Swaps in a minibinder against the RRM domain of U2af large subunit A

The target was an RRM domain of splicing factor U2af large subunit A from Nicotiana plumbaginifolia: RRVYVGGLPPTANEQSVATFFSHVMYAIGGNTAGPGDAVVNVYINHEKKFAFVEMRSVEEASNAMALDGVIFEGGPVKVRRPSD

The starting design was an 82-residue helical minibinder: PSVEDFKGLSKKQLMRRIRRVLRRIRRVMKKLAKRKSMRRYVRRLSRMIARGAKRAKKGDKMTQMVMLMVLFVILKKLKKKQ

Structure prediction before any mutation:
């Protein structure tokens, strides 16, 4: 249920990341577990400029892979499956 | 492209562009689906963007702009897989 998001700008915070990813998931039809936000939690490592985004379902985490390269706060982000 | 690139367009203009990009995506997806290894990927993507298009039709301009941005990102990635 976790998704790696890399290349975050220094202005990123848990709320802005969660709000953005829930909105883009909705817009592309990726939120498949019913009404409500696809994103339930965000952890950010500010030093290394990445986040783990927790989705409410495994299917929605898989759907989030389509978002690789979307523009978040002025720059593209990397979206990947978590390693280990 | 970013959402900022679409500011100033009406909802009608945004939906027209969404439909145009979707036609391009579907053409590339049809070609990719000829590969057995790509069939499951194309099927998943096709179902997802169909839901997104339906939501964009009913949605506000911000949702339409976000959808259009994501569709261009998807198209670029699909062309690289070709």
């Amino acid at each position: 249920r976790r998704v790696y998001v890399g290349g975050l700008p220094p202005t990123a915070n848990e709320q802005s990341v969660a709000t953005f990813f829930s909105h883009v998931m909705y817009a592309i039809g990726g939120n498949t577990a019913g009404p409500g936000d696809a994103v339930v939690n965000v952890y950010i490592n500010h030093e290394k400029k990445f986040a783990f985004v927790e989705m409410r379902s495994v299917e929605e985490a898989s759907n989030a892979m389509a978002l690789d390269g979307v523009i978040f706060e002025g720059g593209p982000v990397k979206v990947r499956r978590p390693s280990d | 492209p970013s959402v900022e690139d679409f500011k100033g367009l009406s909802k009608k203009q945004l939906m027209r562009r969404i439909r145009r990009v979707l036609r391009r995506i579907r053409r590339v997806m049809k070609k990719l689906a000829k590969r057995k290894s790509m069939r499951r990927y194309v099927r998943r993507l096709s179902r997802m963007i169909a839901r997104g298009a339906k939501r964009a039709k009913k949605g506000d301009k911000m949702t339409q702009m976000v959808m259009l941005m994501v569709l261009f990102v998807i198209l670029k990635k699909l062309k690289k897989k070709q």

The site covered the target helix carrying His23, Val24, Tyr26, Ala27 and Ile28, the following loop from Gly29 to Thr32, and a stretch from Ser62 to Ile71. The binder's second helix laid Met48, Arg51 and Arg55 along the loop, while its third ran from Met62, beside the target's His23, to Lys77, which paired with the target's Asp68.

All structures and binding effects here came from computational prediction, with no laboratory measurement. Each mutant was made from the baseline, the best design up to that point, and compared with it. Every swap was in the binder.

Leu71 to Ala left predicted affinity about as it was. Neither side chain on the third helix kept a steady contact with the target, so shortening it removed nothing from the interface. The starting design remained the baseline.

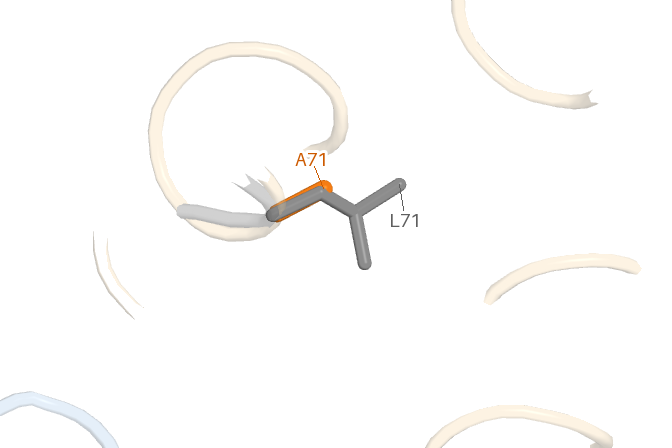
Leu71 to Ala, with no target residue near enough to draw; close-ups show the old side chain in gray, the new in orange and target residues in blue. These views use one predicted model apiece and draw its polar contacts as dashes; some don't hold up in repeat predictions, and the text doesn't count them.

Once Val66 to Glu was introduced, the modelled interaction strengthened. Valine had packed against the target's Val24 and Ala27, whereas glutamate lay against His23 and Val24. Its greater reach toward the histidine may have helped, although binder residues Met62 and Thr63 lost their own contacts with that ring. Binder Arg44 also gained a hydrogen bond to the backbone of target Glu59. This mutant became the baseline.

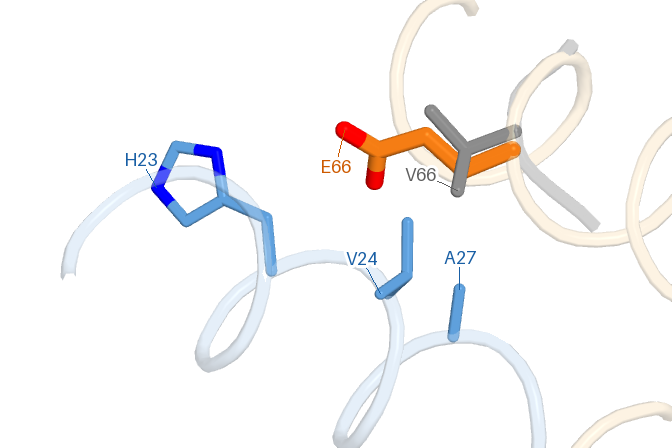
Val66 to Glu, with target His23, Val24 and Ala27.

Ser2 to Gly improved on the baseline in computed affinity. Serine, in the binder's N-terminal loop, had rested on the target's Ile71, and glycine only grazed it. The contacts did not explain the gain, but the swap was carried forward.

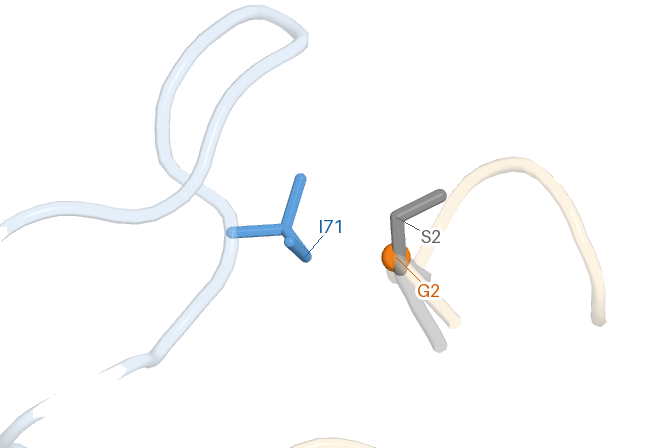
Ser2 to Gly, beside target Ile71.

Against the baseline, the mutant combining Met48 to Trp, Arg51 to Gly, Gly52 to Ala and Glu66 to Asp lost heavily on predicted affinity. No reliable bound arrangement emerged. Met48 had covered the target's Ile28, Gly29, Gly30 and Asn63, Arg51 had hydrogen-bonded to the Gly29 backbone, and Gly52 had sat just off Ala27 to Gly29. Crowding this loop while removing a hydrogen bond could have spoiled the fit, but Glu66 was shortened too, and no single swap could be blamed.

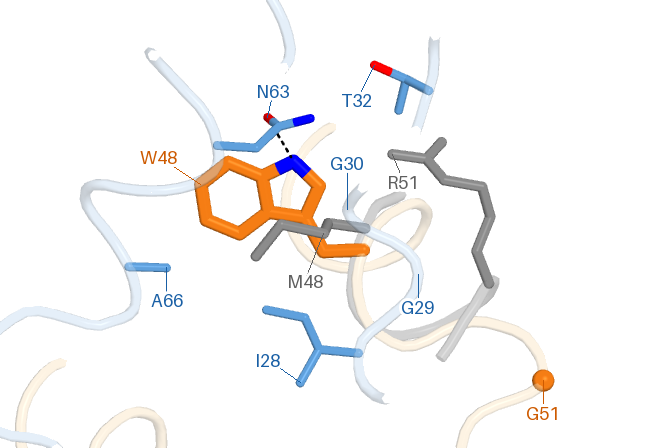
Met48 to Trp and Arg51 to Gly, with target Ile28, Gly29, Gly30, Thr32, Asn63 and Ala66.

Arg44 to Tyr weakened predicted affinity. In this baseline the arginine only skimmed the target's Glu59, Ser62 and Asn63, while tyrosine packed against Asn63 and hydrogen-bonded to it. Farther along the second helix, however, Arg55 lost its bond to the backbone of target Asn31. Perhaps accommodating the ring disturbed how the helix sat, and the swap was dropped.

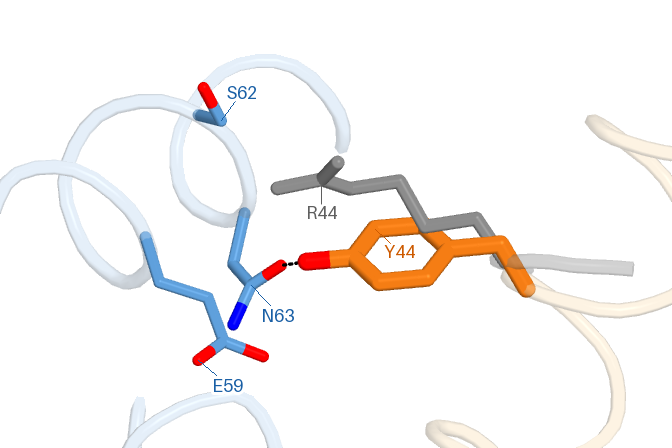
Arg44 to Tyr, with target Glu59, Ser62 and Asn63.

Once Arg40 to Lys, Ile49 to Leu, Glu66 to Leu and Val70 to Ala were introduced together, the computed interaction grew stronger. Leu66 kept the contacts with target His23 and Val24 and added Phe20, a sensible setting for a nonpolar side chain. Ala70 gave up valine's packing against target Ile28 and Leu67, while binder Met62 and Thr63 recovered their contacts with His23. Position 40 stayed clear of the target, and position 49 still just brushed Ile28. Credit could not be divided among the swaps, and all four entered the baseline.

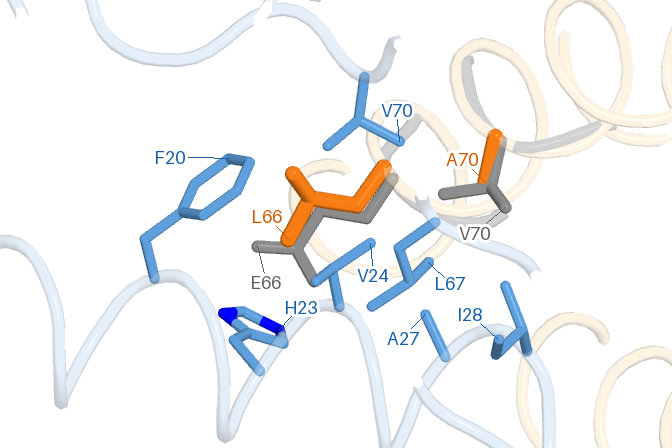
Glu66 to Leu and Val70 to Ala, with target Phe20, His23, Val24, Ala27, Ile28, Leu67 and Val70.

Ile74 to Asp brought a decline in modelled affinity. Isoleucine had packed against the target's Ala66, which aspartate hardly reached. Binder Lys77 also traded its salt bridge with target Asp68 for hydrogen bonds to the backbone of Ala66 and Asp68. A carboxylate probably suited neither the nonpolar contact nor the nearby acid, and Ile74 stayed.

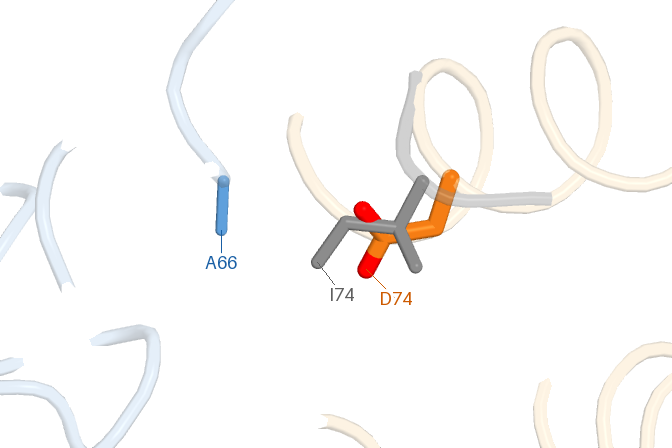
Ile74 to Asp, beside target Ala66.

Against the baseline, the Lys77 to Arg mutant roughly tied on predicted affinity. Arginine reproduced both the packing and the salt bridge with the target's Asp68, suggesting that either positive side chain could serve at this end of the third helix. Lysine was retained.

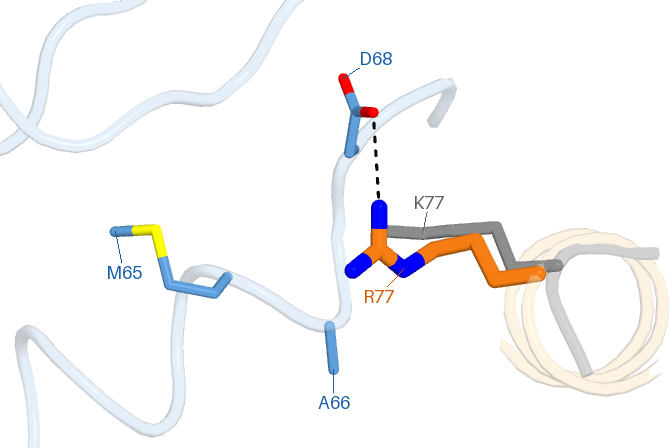
Lys77 to Arg, with target Met65, Ala66 and Asp68.

Leu49 to Tyr sharply weakened predicted affinity. Both residues made only glancing contact with the target's Ile28, so the contacts offered no explanation. One possibility was that the larger, polar-tipped ring upset packing between the binder's own helices. Leu49 stayed.

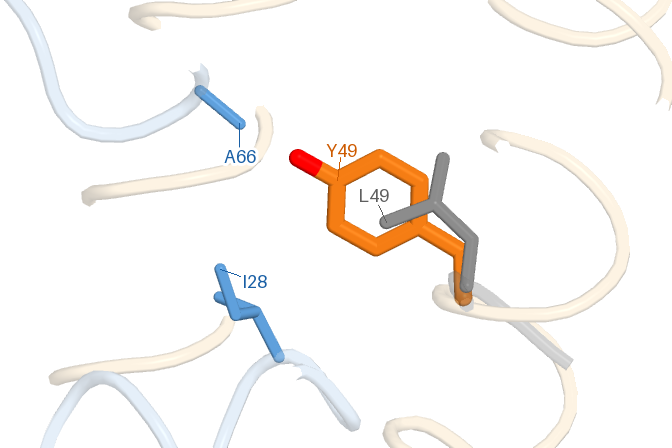
Leu49 to Tyr, with target Ile28 and Ala66.

With Met48 to Phe, Arg55 to Tyr, Met62 to Tyr and Leu66 to Asp introduced, the modelled interaction weakened. Phe48 covered the same target residues as methionine. Tyr55 lay against target Tyr26 and Gly29 but lacked arginine's hydrogen bonds to the backbone of Tyr26 and Asn31. Tyr62 drew away from the target's His23, and Asp66 hydrogen-bonded to that histidine but no longer reached Phe20. New bonds from binder Arg51 to Asn31 apparently did not compensate. Any of these losses might have mattered, and none of the swaps was kept.

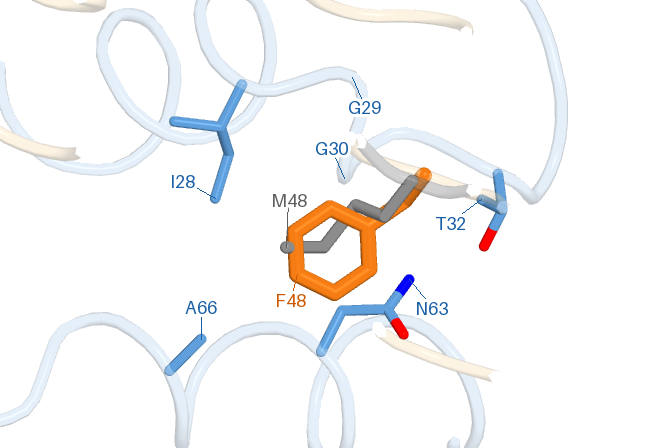
Met48 to Phe, with target Ile28, Gly29, Gly30, Thr32, Asn63 and Ala66.

Met67 to Phe made no real departure from the baseline in computed affinity. The ring packed against the target's Ala27 and Ile28 just as methionine had, so this nonpolar patch seemed to accept either shape. Binder Met69 picked up target Ile71, with no evident net benefit, and Met67 was retained.

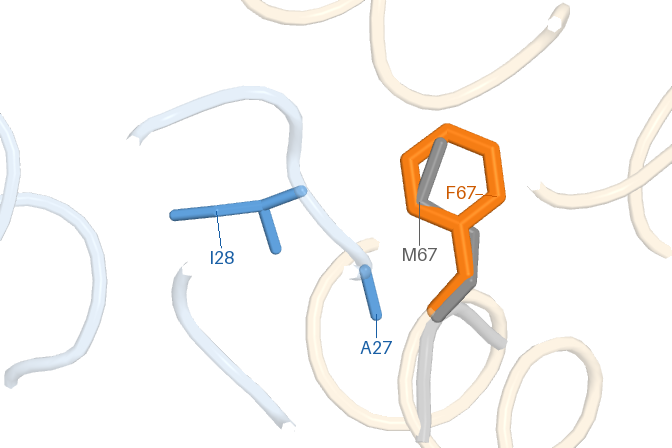
Met67 to Phe, with target Ala27 and Ile28.

Against the baseline, the Met48 to Glu mutant lost by a wide margin on predicted affinity. Glutamate still touched the target's Gly29 and formed a hydrogen bond to Asn63, but it abandoned the packing against Ile28 and Gly30. That bond was probably poor payment for losing nonpolar coverage and pressing a charge against the loop. Met48 stayed.

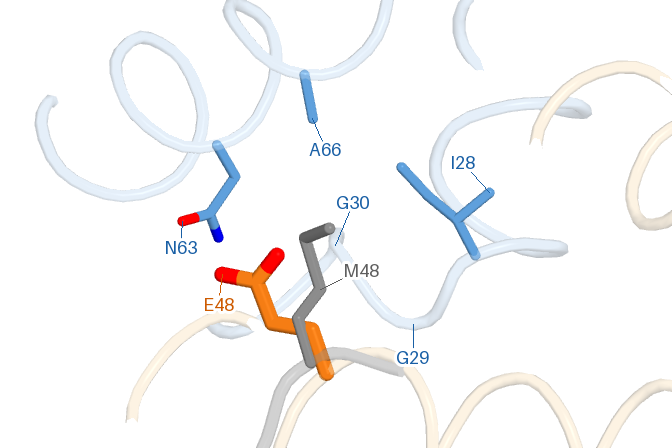
Met48 to Glu, with target Ile28, Gly29, Gly30, Asn63 and Ala66.

Arg44 to Ser left predicted affinity essentially unchanged. By this stage the arginine hydrogen-bonded to the target's Ser62 and Asn63, whereas serine scarcely reached Asn63. Those bonds therefore seemed to be worth little, and the earlier tyrosine had more likely suffered from its own ring than from the absence of arginine. The baseline kept Arg44.

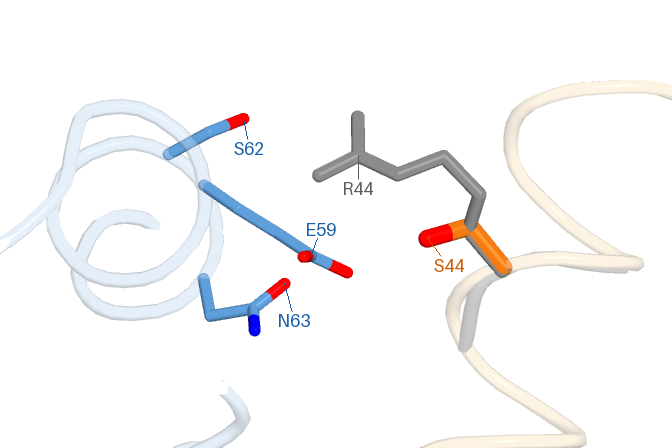
Arg44 to Ser, with target Glu59, Ser62 and Asn63.

Once Leu66 to Met was introduced, the computed interaction persisted at about the same strength. Methionine packed against the same target residues, Phe20, His23 and Val24, so a nonpolar side chain of similar size appeared to do equally well. Leucine remained.

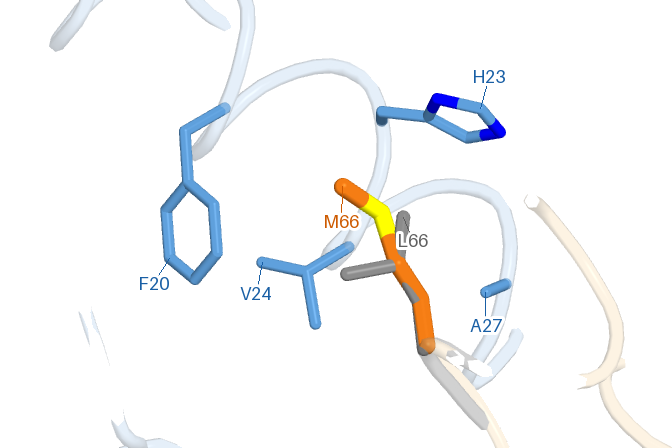
Leu66 to Met, with target Phe20, His23, Val24 and Ala27.

Gly52 to Glu, Arg55 to Gln, Met67 to Phe and Ile74 to Val together produced a steep decline in predicted affinity. The complex could not be modelled with confidence, leaving no new contacts to inspect. Phe67 had been tolerated alone, which made it a less likely cause. Glu52 put a charged side chain where glycine had lain close to target Ala27, Ile28 and Gly29, while the other swaps altered the residues contacting Tyr26, Asn31 and Ala66. Their shares were unresolved, and the set was discarded.

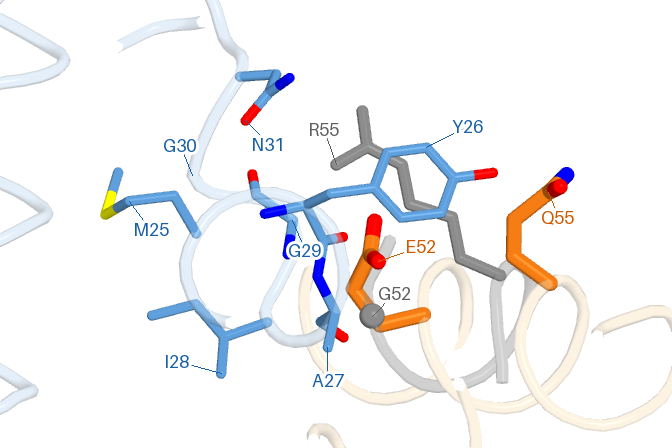
Gly52 to Glu and Arg55 to Gln, with the target stretch from Met25 to Asn31.

Against the current baseline, a repeat of Leu71 to Ala tied on modelled affinity. As in the starting design, neither residue engaged the target persistently, despite the changes at neighbouring positions. Leucine was left in place.

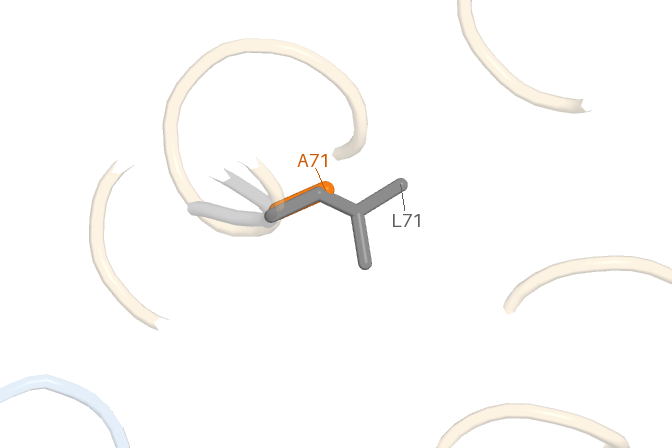
Leu71 to Ala, with no target residue close enough to show.

Arg23 to Lys, Met48 to Ile, Met62 to Glu and Ile74 to Val together weakened predicted affinity. Position 23, on the binder's first helix, stayed off the target. Ile48 retained target Gly29 and Asn63 but lost Ile28 and Gly30, Glu62 hardly met His23, and Val74 fell back from Ala66. Binder Thr63 also lost its bond to His23, and Leu66 its contact with Phe20. Thinner packing in several places probably outweighed binder Arg51's new contacts with Asn31 and Thr32, and the baseline stood.

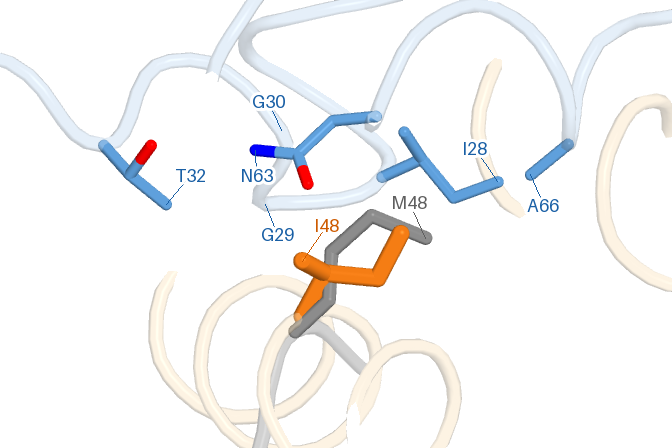
Met48 to Ile, with target Ile28, Gly29, Gly30, Thr32, Asn63 and Ala66.

Once Ala70 to Tyr was introduced, the modelled interaction weakened. Alanine had only grazed the target, whereas tyrosine packed against target Ile28, Ala66, Leu67 and Val70 and hydrogen-bonded to the Ala66 backbone. Meanwhile, binder Met67 lost Ile28 and Met69 lost Phe20. The ring may have won its contacts by wedging the third helix out of its preferred position. Ala70 stayed.

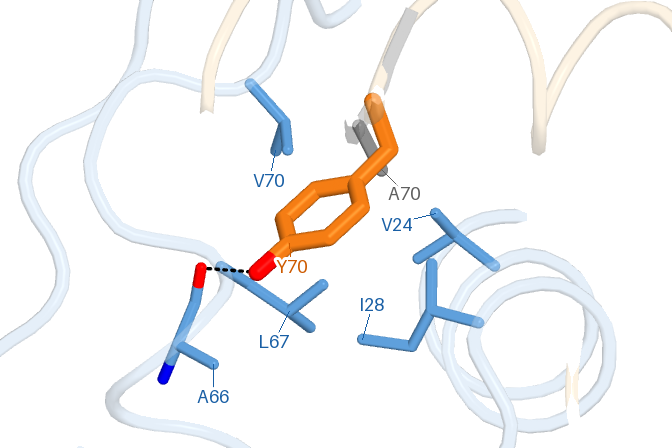
Ala70 to Tyr, with target Val24, Ile28, Ala66, Leu67 and Val70.

Gly52 to Asp caused a large decline in computed affinity, and no dependable bound structure was obtained. Glycine's slight contact with target Ala27, Ile28 and Gly29 probably reflected an approach too close to admit a side chain. The mutants carrying Ala or Glu here had likewise lacked a reliable structure, although only aspartate was tried alone, so size and charge were not cleanly separated. Glycine was retained.

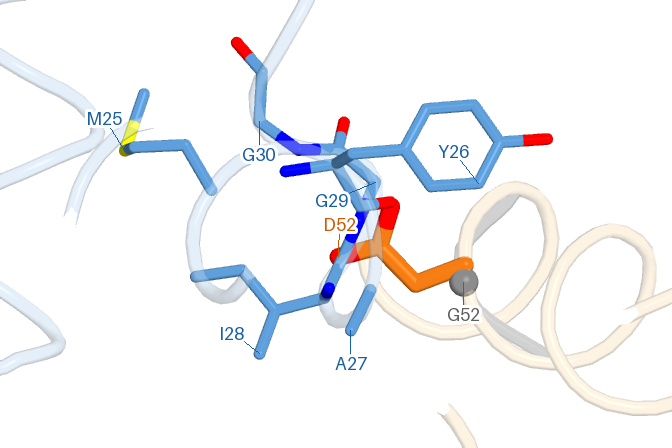
Gly52 to Asp, laid onto the baseline's pose, with the target stretch from Met25 to Gly30.

The best design overall was the baseline established by the sixth mutant: PGVEDFKGLSKKQLMRRIRRVLRRIRRVMKKLAKRKSMRKYVRRLSRMLARGAKRAKKGDKMTQMLMLMALFVILKKLKKKQ

It differed from the start by Ser2 to Gly, Arg40 to Lys, Ile49 to Leu, Val66 to Leu (by way of Glu) and Val70 to Ala. Its predicted binding was far better than that of the starting design, and its interface was modelled with confidence.

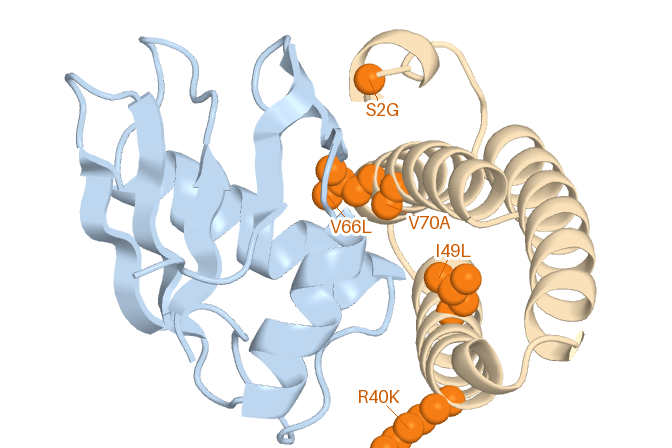
The whole final complex, with the target in pale blue, the binder in pale orange and side chains that differ from the start as orange spheres.

On the binder's second helix, the predictions favored Met48 spread across the target's Ile28 to Gly30 and Asn63, with Gly52 leaving room for the loop. Arg51 and Arg55 supplied hydrogen bonds to the target backbone there, although neither was changed alone. Position 44 accepted Arg or Ser.

On the third helix, the predictions favored Leu or Met at 66 against the target's Phe20, His23 and Val24, Met or Phe at 67 against Ala27 and Ile28, a small residue at 70, nonpolar Ile74 against Ala66, and Lys or Arg at 77 facing Asp68. Met62 and Thr63 contacted His23 in the best design, while position 71 appeared to matter little.

The swaps to avoid, on these predictions, were acids at binder positions 48, 52 and 74, probably any side chain at 52, and tyrosine at 44, 49 or 70. Close nonpolar packing, with clearance for the target's glycine loop, appeared to count for more than an added hydrogen bond or a larger ring.